User: What is the target, and where does the binder sit?

Expert: It is an ACB domain-containing protein from Leeuwenhoekiella, possibly just one domain of it. The site spans helices and loops, mixing hydrophobic side chains with polar and charged ones.

User: Here are the target and a 64-residue minibinder.

Target: MTKEQLDKEFKAAYEKASATTQALPQDIQLLLYAYYKQGNHKSKIIPIETIKENDLRSAFKYNALIQIKGLSATEAKKEYIKLVAQHIP

Starting design: NSMSLRERINEQWQRSNSTFQKVVDAKLNRGDEEAFKAYMREYKRLAKELVRLQDELAEEEEAQ

Predicted structure:
């Protein structure tokens, strides 16, 4: 698979996920968020100290990002495409 | 020599994520605000160390 083909499929998957009105499980939404950020080189981890002790929503996002931080952008794009195909027919 | 650093990162991830599951359980399943706060403080400490290790690995790879 060429880089150009991968980027085309990644963009198409993003457009499909953005257009859907389907209710997705929260864990799937968090993985889509994290893979998308990592695939675009935008997964910069903010300091954990900025997350308030009672802010569970931000903690979920933080945890998803650190989980997949070791993936390359290419690997993250592939995982994103796969997850969209599995959950958004 | 990133092999041992990578093992430390994996171990720290497992500890951080295990504690995160306790945060979620305390808040969402048990409604135990004191446990939630205690686990969140613990999670924040563990995750801070994880990110430090991840940054250290990135610095080692950049120096090569």
């Amino acid at each position: 698979m060429t880089k150009e083909q991968l980027d085309k499929e990644f963009k198409a998957a993003y457009e499909k996920a953005s257009a859907t009105t389907q209710a997705l499980p929260q864990d799937i939404q968090l993985l889509l968020y994290a893979y998308y950020k990592q695939g675009n080189h935008k997964s910069k981890i903010i300091p954990i100290e900025t997350i308030k002790e009672n802010d569970l929503r931000s903690a979920f996002k933080y945890n998803a990002l650190i989980q997949i931080k070791g993936l390359s952008a290419t690997e993250a794009k592939k995982e994103y495409i796969k997850l969209v195909a599995q959950h958004i027919p | 020599n990133s092999m041992s650093l990578r093992e430390r990162i994996n171990e720290q991830w497992q500890r951080s994520n295990s504690t995160f599951q306790k945060v979620v359980d305390a808040k969402l399943n048990r409604g135990d605000e004191e446990a939630f706060k205690a686990y969140m403080r613990e999670y924040k400490r563990l995750a801070k160390e994880l990110v430090r290790l991840q940054d250290e690995l990135a610095e080692e790879e950049e120096a090569q």

How are the mutants compared?

Expert: Each is built on the working design, the best so far, and compared with it. All structures and binding outcomes are computed, not measured. Swapped residues belong to the binder, and the residues they touch belong to the target.

User: Does the mutant with F20→Y and D55→T outperform the starting design?

Expert: F20 in helix 1 nestles among target L56, A59, F60 and N63; D55 in helix 2 grazes K69. No, it is predicted to underperform badly. No reliable binding pose emerges. The added hydroxyl may suit that largely hydrophobic patch poorly, though either swap could be responsible.

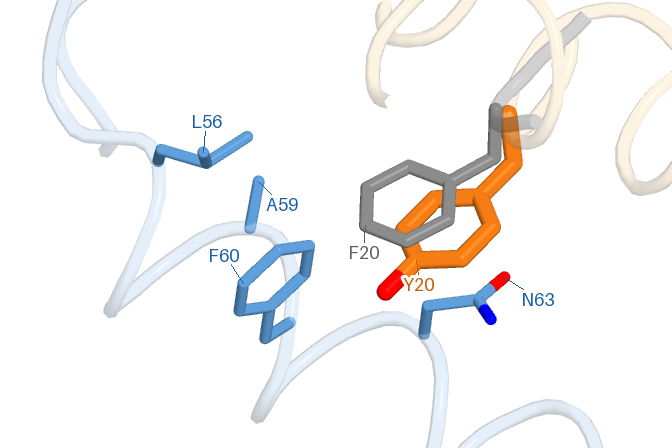
F20→Y beside target L56, A59, F60 and N63, with the old side chain gray, the new one orange and target residues blue. Dashes in these pictures mark polar contacts in a single prediction; some don't hold up in repeat predictions, and the text doesn't count them.

User: Does the mutant with F36→I and V51→I retain less affinity?

Expert: Both lie in helix 2, F36 against target N54 and V51 against I45. Yes, it is predicted to retain less. I51 reaches I45, Y62 and I66, but I36 has no lasting contact, and binder L28 leaves L56. Those losses may outweigh the added packing.

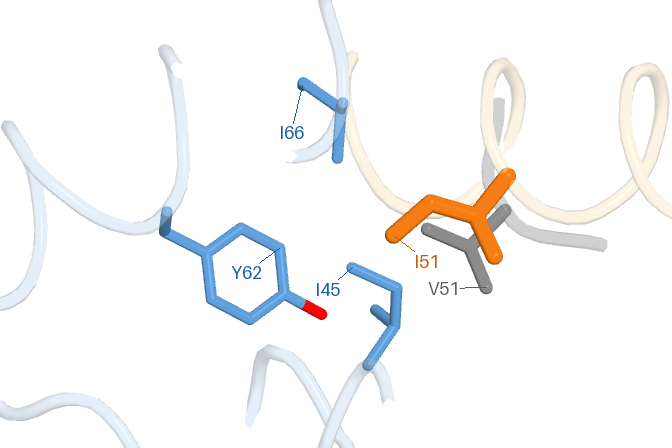
V51→I beside target I45, Y62 and I66.

User: With V24→A and A47→L, should we expect improvement?

Expert: V24 in helix 1 rests on target F60, while A47 in helix 2 skims Y62 and I66. No, expect a steep decline. The binder cannot be placed with confidence. Leucine may crowd the interface, or alanine may give up useful packing.

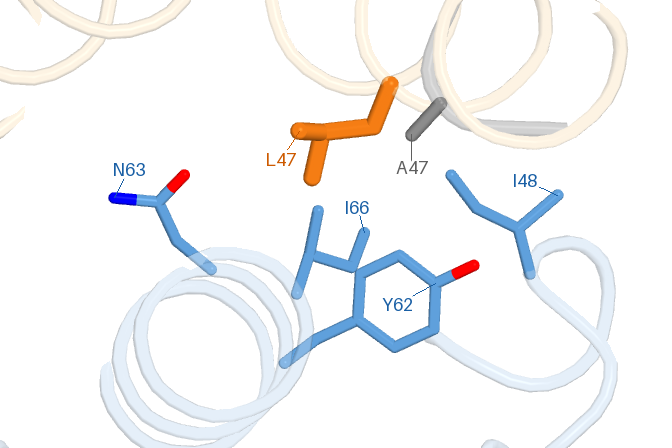
A47→L beside target I48, Y62, N63 and I66.

User: Would you estimate that K37→L with K48→W strengthens, weakens or preserves binding?

Expert: In helix 2, K37 brushes target E53, and K48 lies against I48 and E49, forming a salt bridge with the latter. It weakens greatly, by this estimate. L37 meets E53 and N54, and W48 meets P47 and I48, but these contacts probably cannot replace the charge pairing.

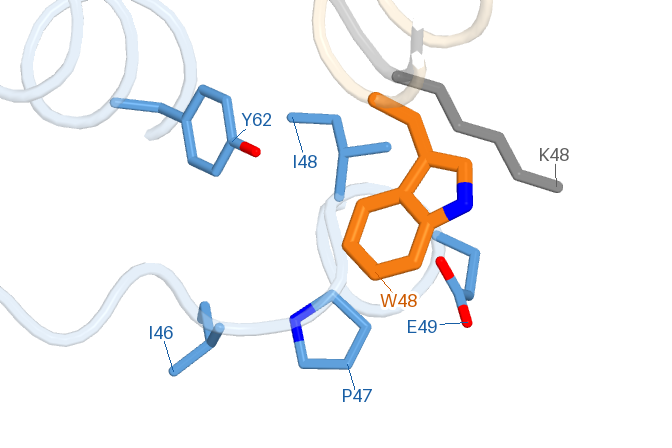
K48→W beside target P47, I48 and E49.

User: True or false: K44→D with A47→E would boost affinity.

Expert: K44 in helix 2 touches target I48 and hydrogen-bonds to the I51 backbone; A47 just reaches Y62 and I66. False; predicted affinity falls sharply. No dependable pose results. Aspartate cannot donate lysine's hydrogen bond, and glutamate would bring charge near hydrophobic groups, so both may hurt.

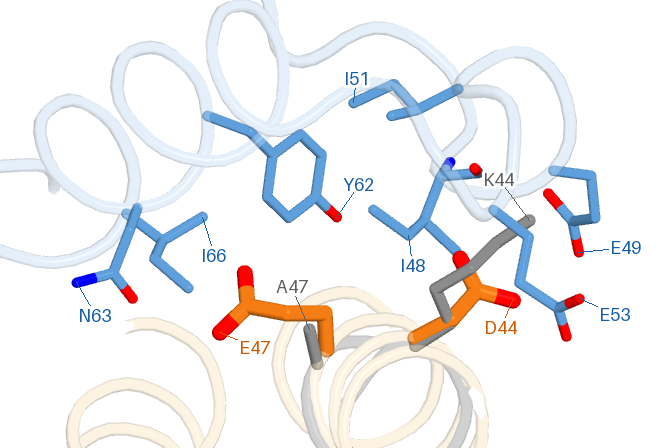
K44→D and A47→E laid onto the earlier design's pose, near target I48, E49, I51, Y62 and I66.

User: Does the mutant with V23→A and V24→A outperform the working design?

Expert: In helix 1, V23 grazes target L56 and V24 rests on F60. Yes, it is predicted to outperform, and both swaps enter the working design. A23 has no stable contact, while A24 keeps F60. Binder L28 gains F60 and K37 settles against E53, although packing fades between K27 and L56, F36 and N54, and M40 and E53.

Smaller side chains may let the helix seat differently. Since V24→A is tolerated here, A47→L looks the likelier cause of the earlier decline.

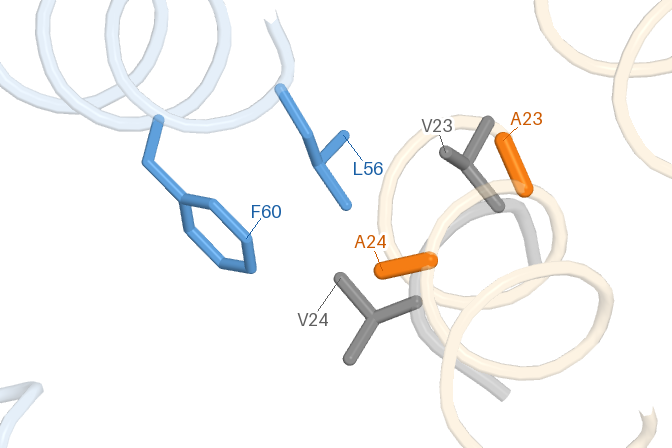
V23→A and V24→A beside target L56 and F60.

User: Does the mutant with K27→I and V51→I retain less affinity?

Expert: K27 in helix 1 now only brushes target L56, and V51 sits against I45. Yes, it retains far less in the prediction. There is no trustworthy pose to explain why, though V51→I now appears in two declines.

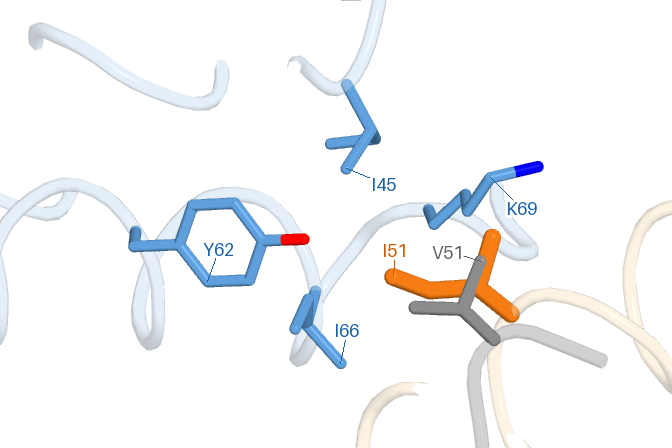
V51→I beside target I45, Y62, I66 and K69.

User: If we introduce A24→Y and V51→A, should the binder improve?

Expert: A24 touches target F60, and V51 touches I45. No, expect a large decline. Y24 contacts L56, A59 and F60 and hydrogen-bonds to the E53 backbone, while A51 only skims I66 and K69. Binder W13 loses N63 and I66, and F20 loses L56, suggesting that tyrosine's contacts come at the cost of existing ones.

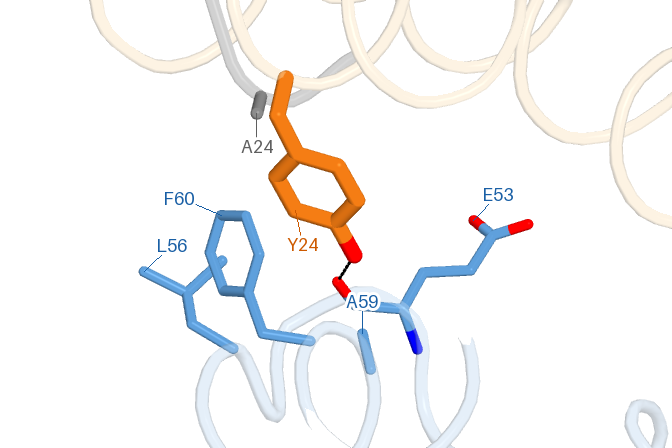
A24→Y beside target E53, L56, A59 and F60.

User: What is your best estimate for L28→E with A47→L?

Expert: L28 in helix 1 covers target L56 and F60, and A47 now rests on Y62. Binding weakens greatly, by this estimate. The pose is uncertain, but charge beside a hydrophobic patch and crowding at binder position 47 are both plausible causes.

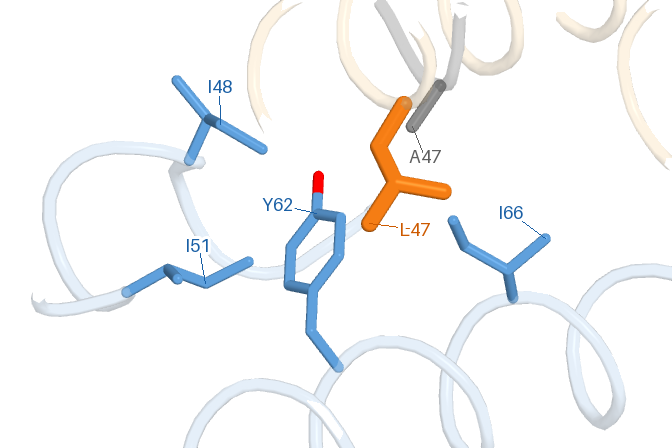
A47→L beside target I48, I51, Y62 and I66.

User: True or false: N17→A with K37→I would raise affinity.

Expert: N17 in helix 1 hydrogen-bonds to target N63, and K37 lies against E53. False; modelled affinity drops steeply. No convincing complex forms. Losing the hydrogen bond, or the positive charge near E53, could account for it.

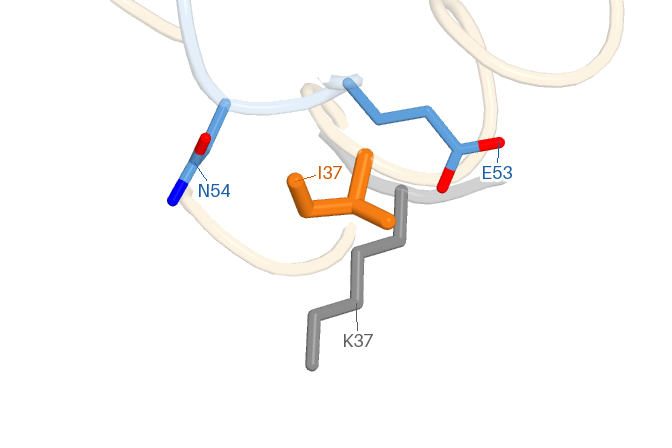
K37→I beside target E53 and N54.

User: Does the mutant with I9→V and W13→F outperform the working design?

Expert: In helix 1, I9 has no consistent target contact, whereas W13 spans N63, I66 and Q67. No, it is predicted to underperform by a wide margin. V9 also stays out of contact, and F13 keeps only Q67. The smaller ring probably covers too little surface, though the swaps are not separated.

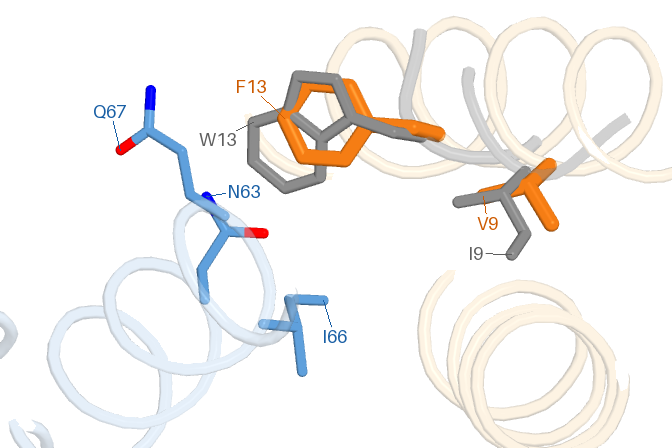
W13→F and I9→V with target N63, I66 and Q67.

User: Does the mutant with F20→W and K44→V retain less affinity?

Expert: F20 sits among target L56, A59, F60 and N63; K44 touches I48 and bonds to the I51 backbone. Yes, much less is predicted. No clear pose emerges. Tryptophan may be too large for this spot, and valine's side chain cannot make the hydrogen bond.

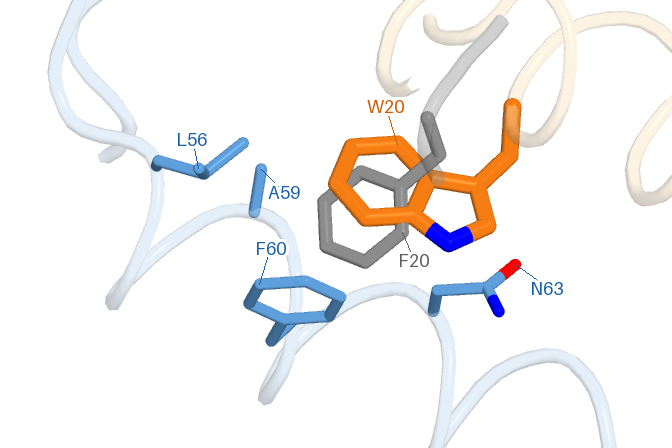
F20→W beside target L56, A59, F60 and N63.

User: Should we expect improvement from K27→W and A47→F?

Expert: K27 lightly touches target L56, and A47 leans on Y62. No, expect a severe decline. The binder's placement is unresolved. This fits a shortage of room at binder position 47, although tryptophan may contribute.

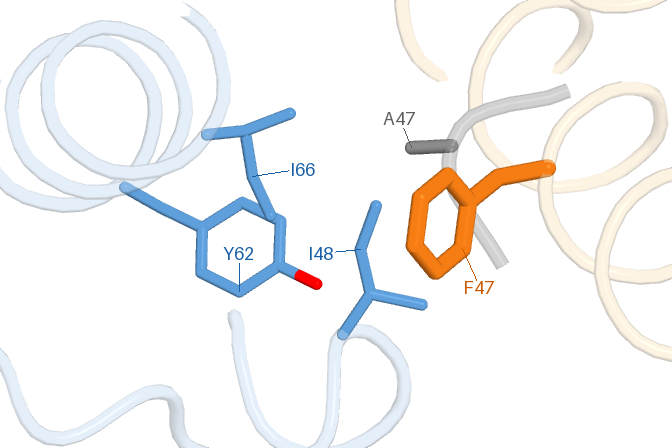
A47→F beside target I48, Y62 and I66.

User: Does Y43→V with Q54→L strengthen, weaken or preserve binding?

Expert: In helix 2, Y43 contacts target Y62 and hydrogen-bonds to N63; Q54 touches K69 and hydrogen-bonds to the I66 backbone. It weakens sharply, by this estimate. There is no reliable pose, perhaps because an aromatic ring and polar bonding groups disappear together.

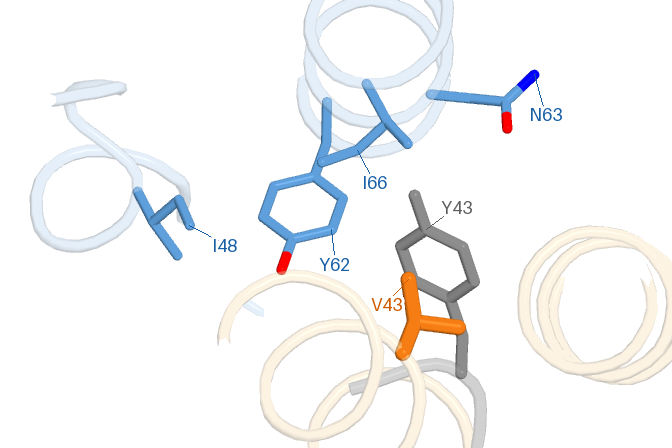
Y43→V beside target I48, Y62, N63 and I66.

User: True or false: F36→M with L50→F would boost affinity.

Expert: In helix 2, F36 now rests on target E53, and L50 on I66. True, predicted affinity goes up, and both swaps join the working design. M36 meets N54, and F50 keeps I66. Binder K27 regains L56 and M40 gains E53 and A59, while Y43 leaves Y62 and V51 leaves I45.

Flexible methionine may fit the target loop better, and phenylalanine may cover I66 more fully, but neither can be credited alone.

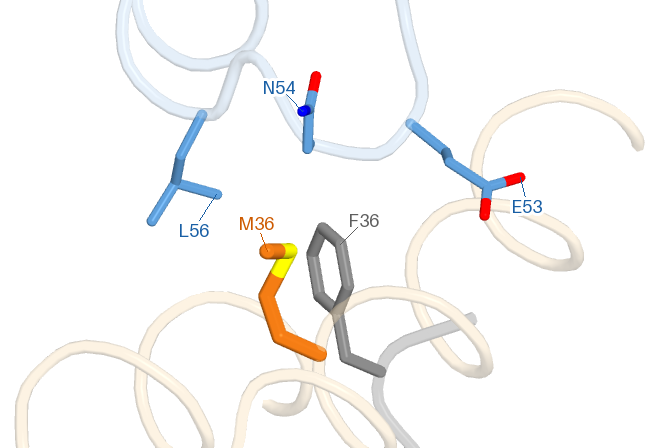
F36→M beside target E53, N54 and L56.

User: Does the mutant with K37→E and Y43→F outperform this working design?

Expert: K37 lies against target E53, and Y43 touches and hydrogen-bonds to N63. No, they are predicted to perform alike, so neither swap is kept. E37 touches N54 but sits near the like-charged E53; F43 contacts Y62 and N63 without the hydrogen bond. The ring may matter more than its hydroxyl.

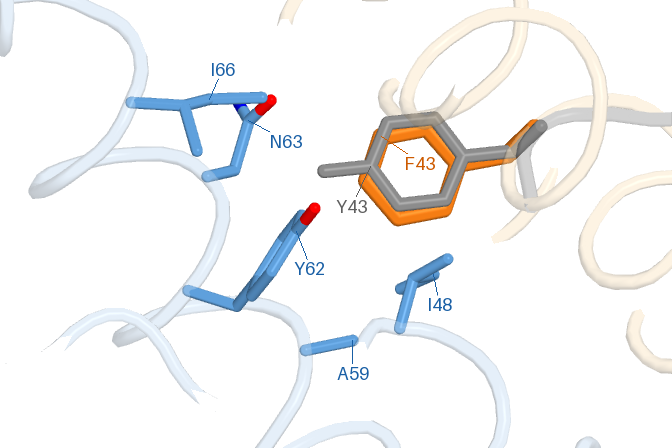
Y43→F beside target Y62, N63 and I66.

User: Does the mutant with A24→G and F50→K retain less affinity?

Expert: A24 meets target F60, and F50 covers I66. Yes, it is expected to retain far less. No settled pose appears. Glycine may loosen the helix and remove packing, while lysine is probably a poor partner for isoleucine.

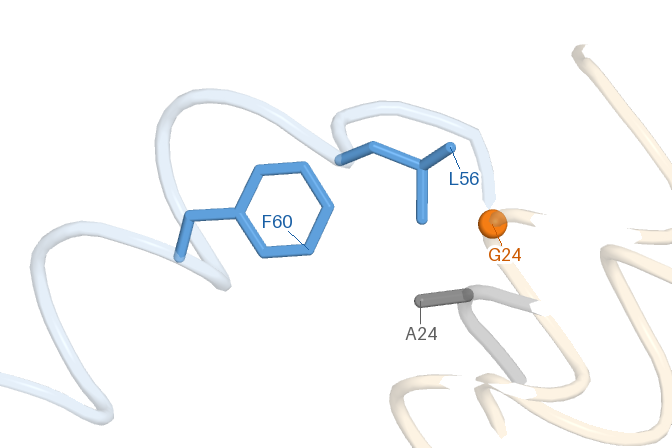
A24→G beside target L56 and F60.

User: If we introduce A47→L and K48→F, should we expect improvement?

Expert: A47 now grazes target Y62 and I66; K48 touches I48 and forms its salt bridge with E49. No, expect a large decline. The complex is not confidently modelled. Crowding and the missing positive charge are both likely contributors.

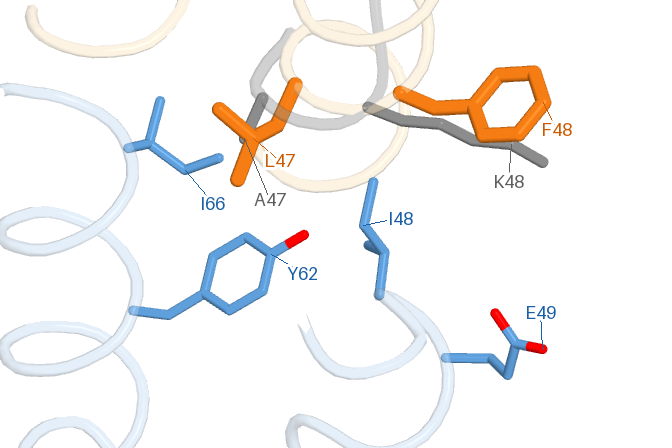
A47→L and K48→F beside target I48, E49, Y62 and I66.

User: What is your estimate for A24→W with K48→Y?

Expert: A24 rests on target F60, while K48 lies along I48 and pairs with E49. Binding weakens, by this estimate. W24 covers L56 and F60, and Y48 keeps I48 and E49 without the salt bridge. Binder M36 and M40 gain L56, but F20 loses it, and L28 loses both L56 and F60. Tryptophan may displace its neighbors, compounding the lost charge pairing.

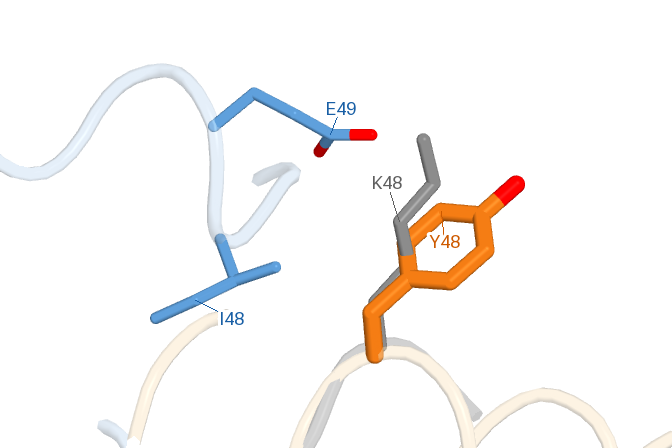
K48→Y beside target I48 and E49.

User: Which design comes out best overall?

Expert: The one carrying V23→A, V24→A, F36→M and L50→F. Its predicted binding is far better than the starting design's, and its interface is confidently modelled.

Final design: NSMSLRERINEQWQRSNSTFQKAADAKLNRGDEEAMKAYMREYKRLAKEFVRLQDELAEEEEAQ

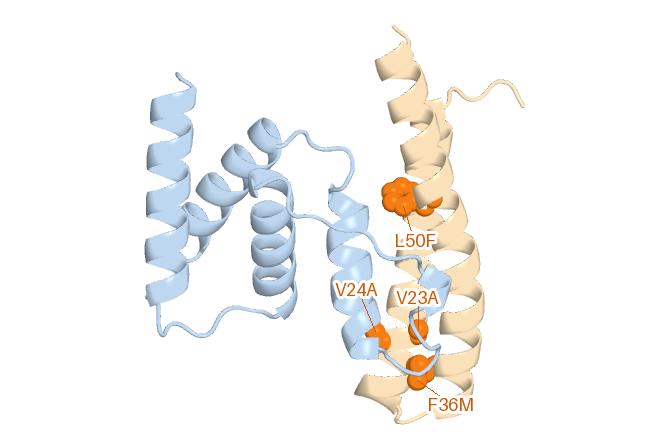
The whole final complex, with the target pale blue, the binder pale orange and side chains that differ from the start as orange spheres.

User: What does this target want from a binder?

Expert: The predictions favor hydrophobic packing flanked by polar contacts, though paired swaps make each position's role an inference. On binder helix 1, they favor a broad W13 across target N63, I66 and Q67, and N17 bonding to N63. F20, a small A24 and a hydrophobic L28 cover the patch around target L56 and F60.

On helix 2, they favor flexible M36 and M40 near target E53 and N54, an aromatic ring at 43, a small A47, and F50 and V51 against target I66. Binder K44 and Q54 hydrogen-bond to the target backbone, while R41, K48 and D55 form salt bridges with target E53, E49 and K69, respectively.

In the binder, the predictions argue against enlarging A47 or F20, shrinking W13, placing glycine or large rings at 24, adding charge at 28 or 50, and trading K44 or K48 for side chains that lose their polar bonds. New contacts appear to help little when they displace established ones.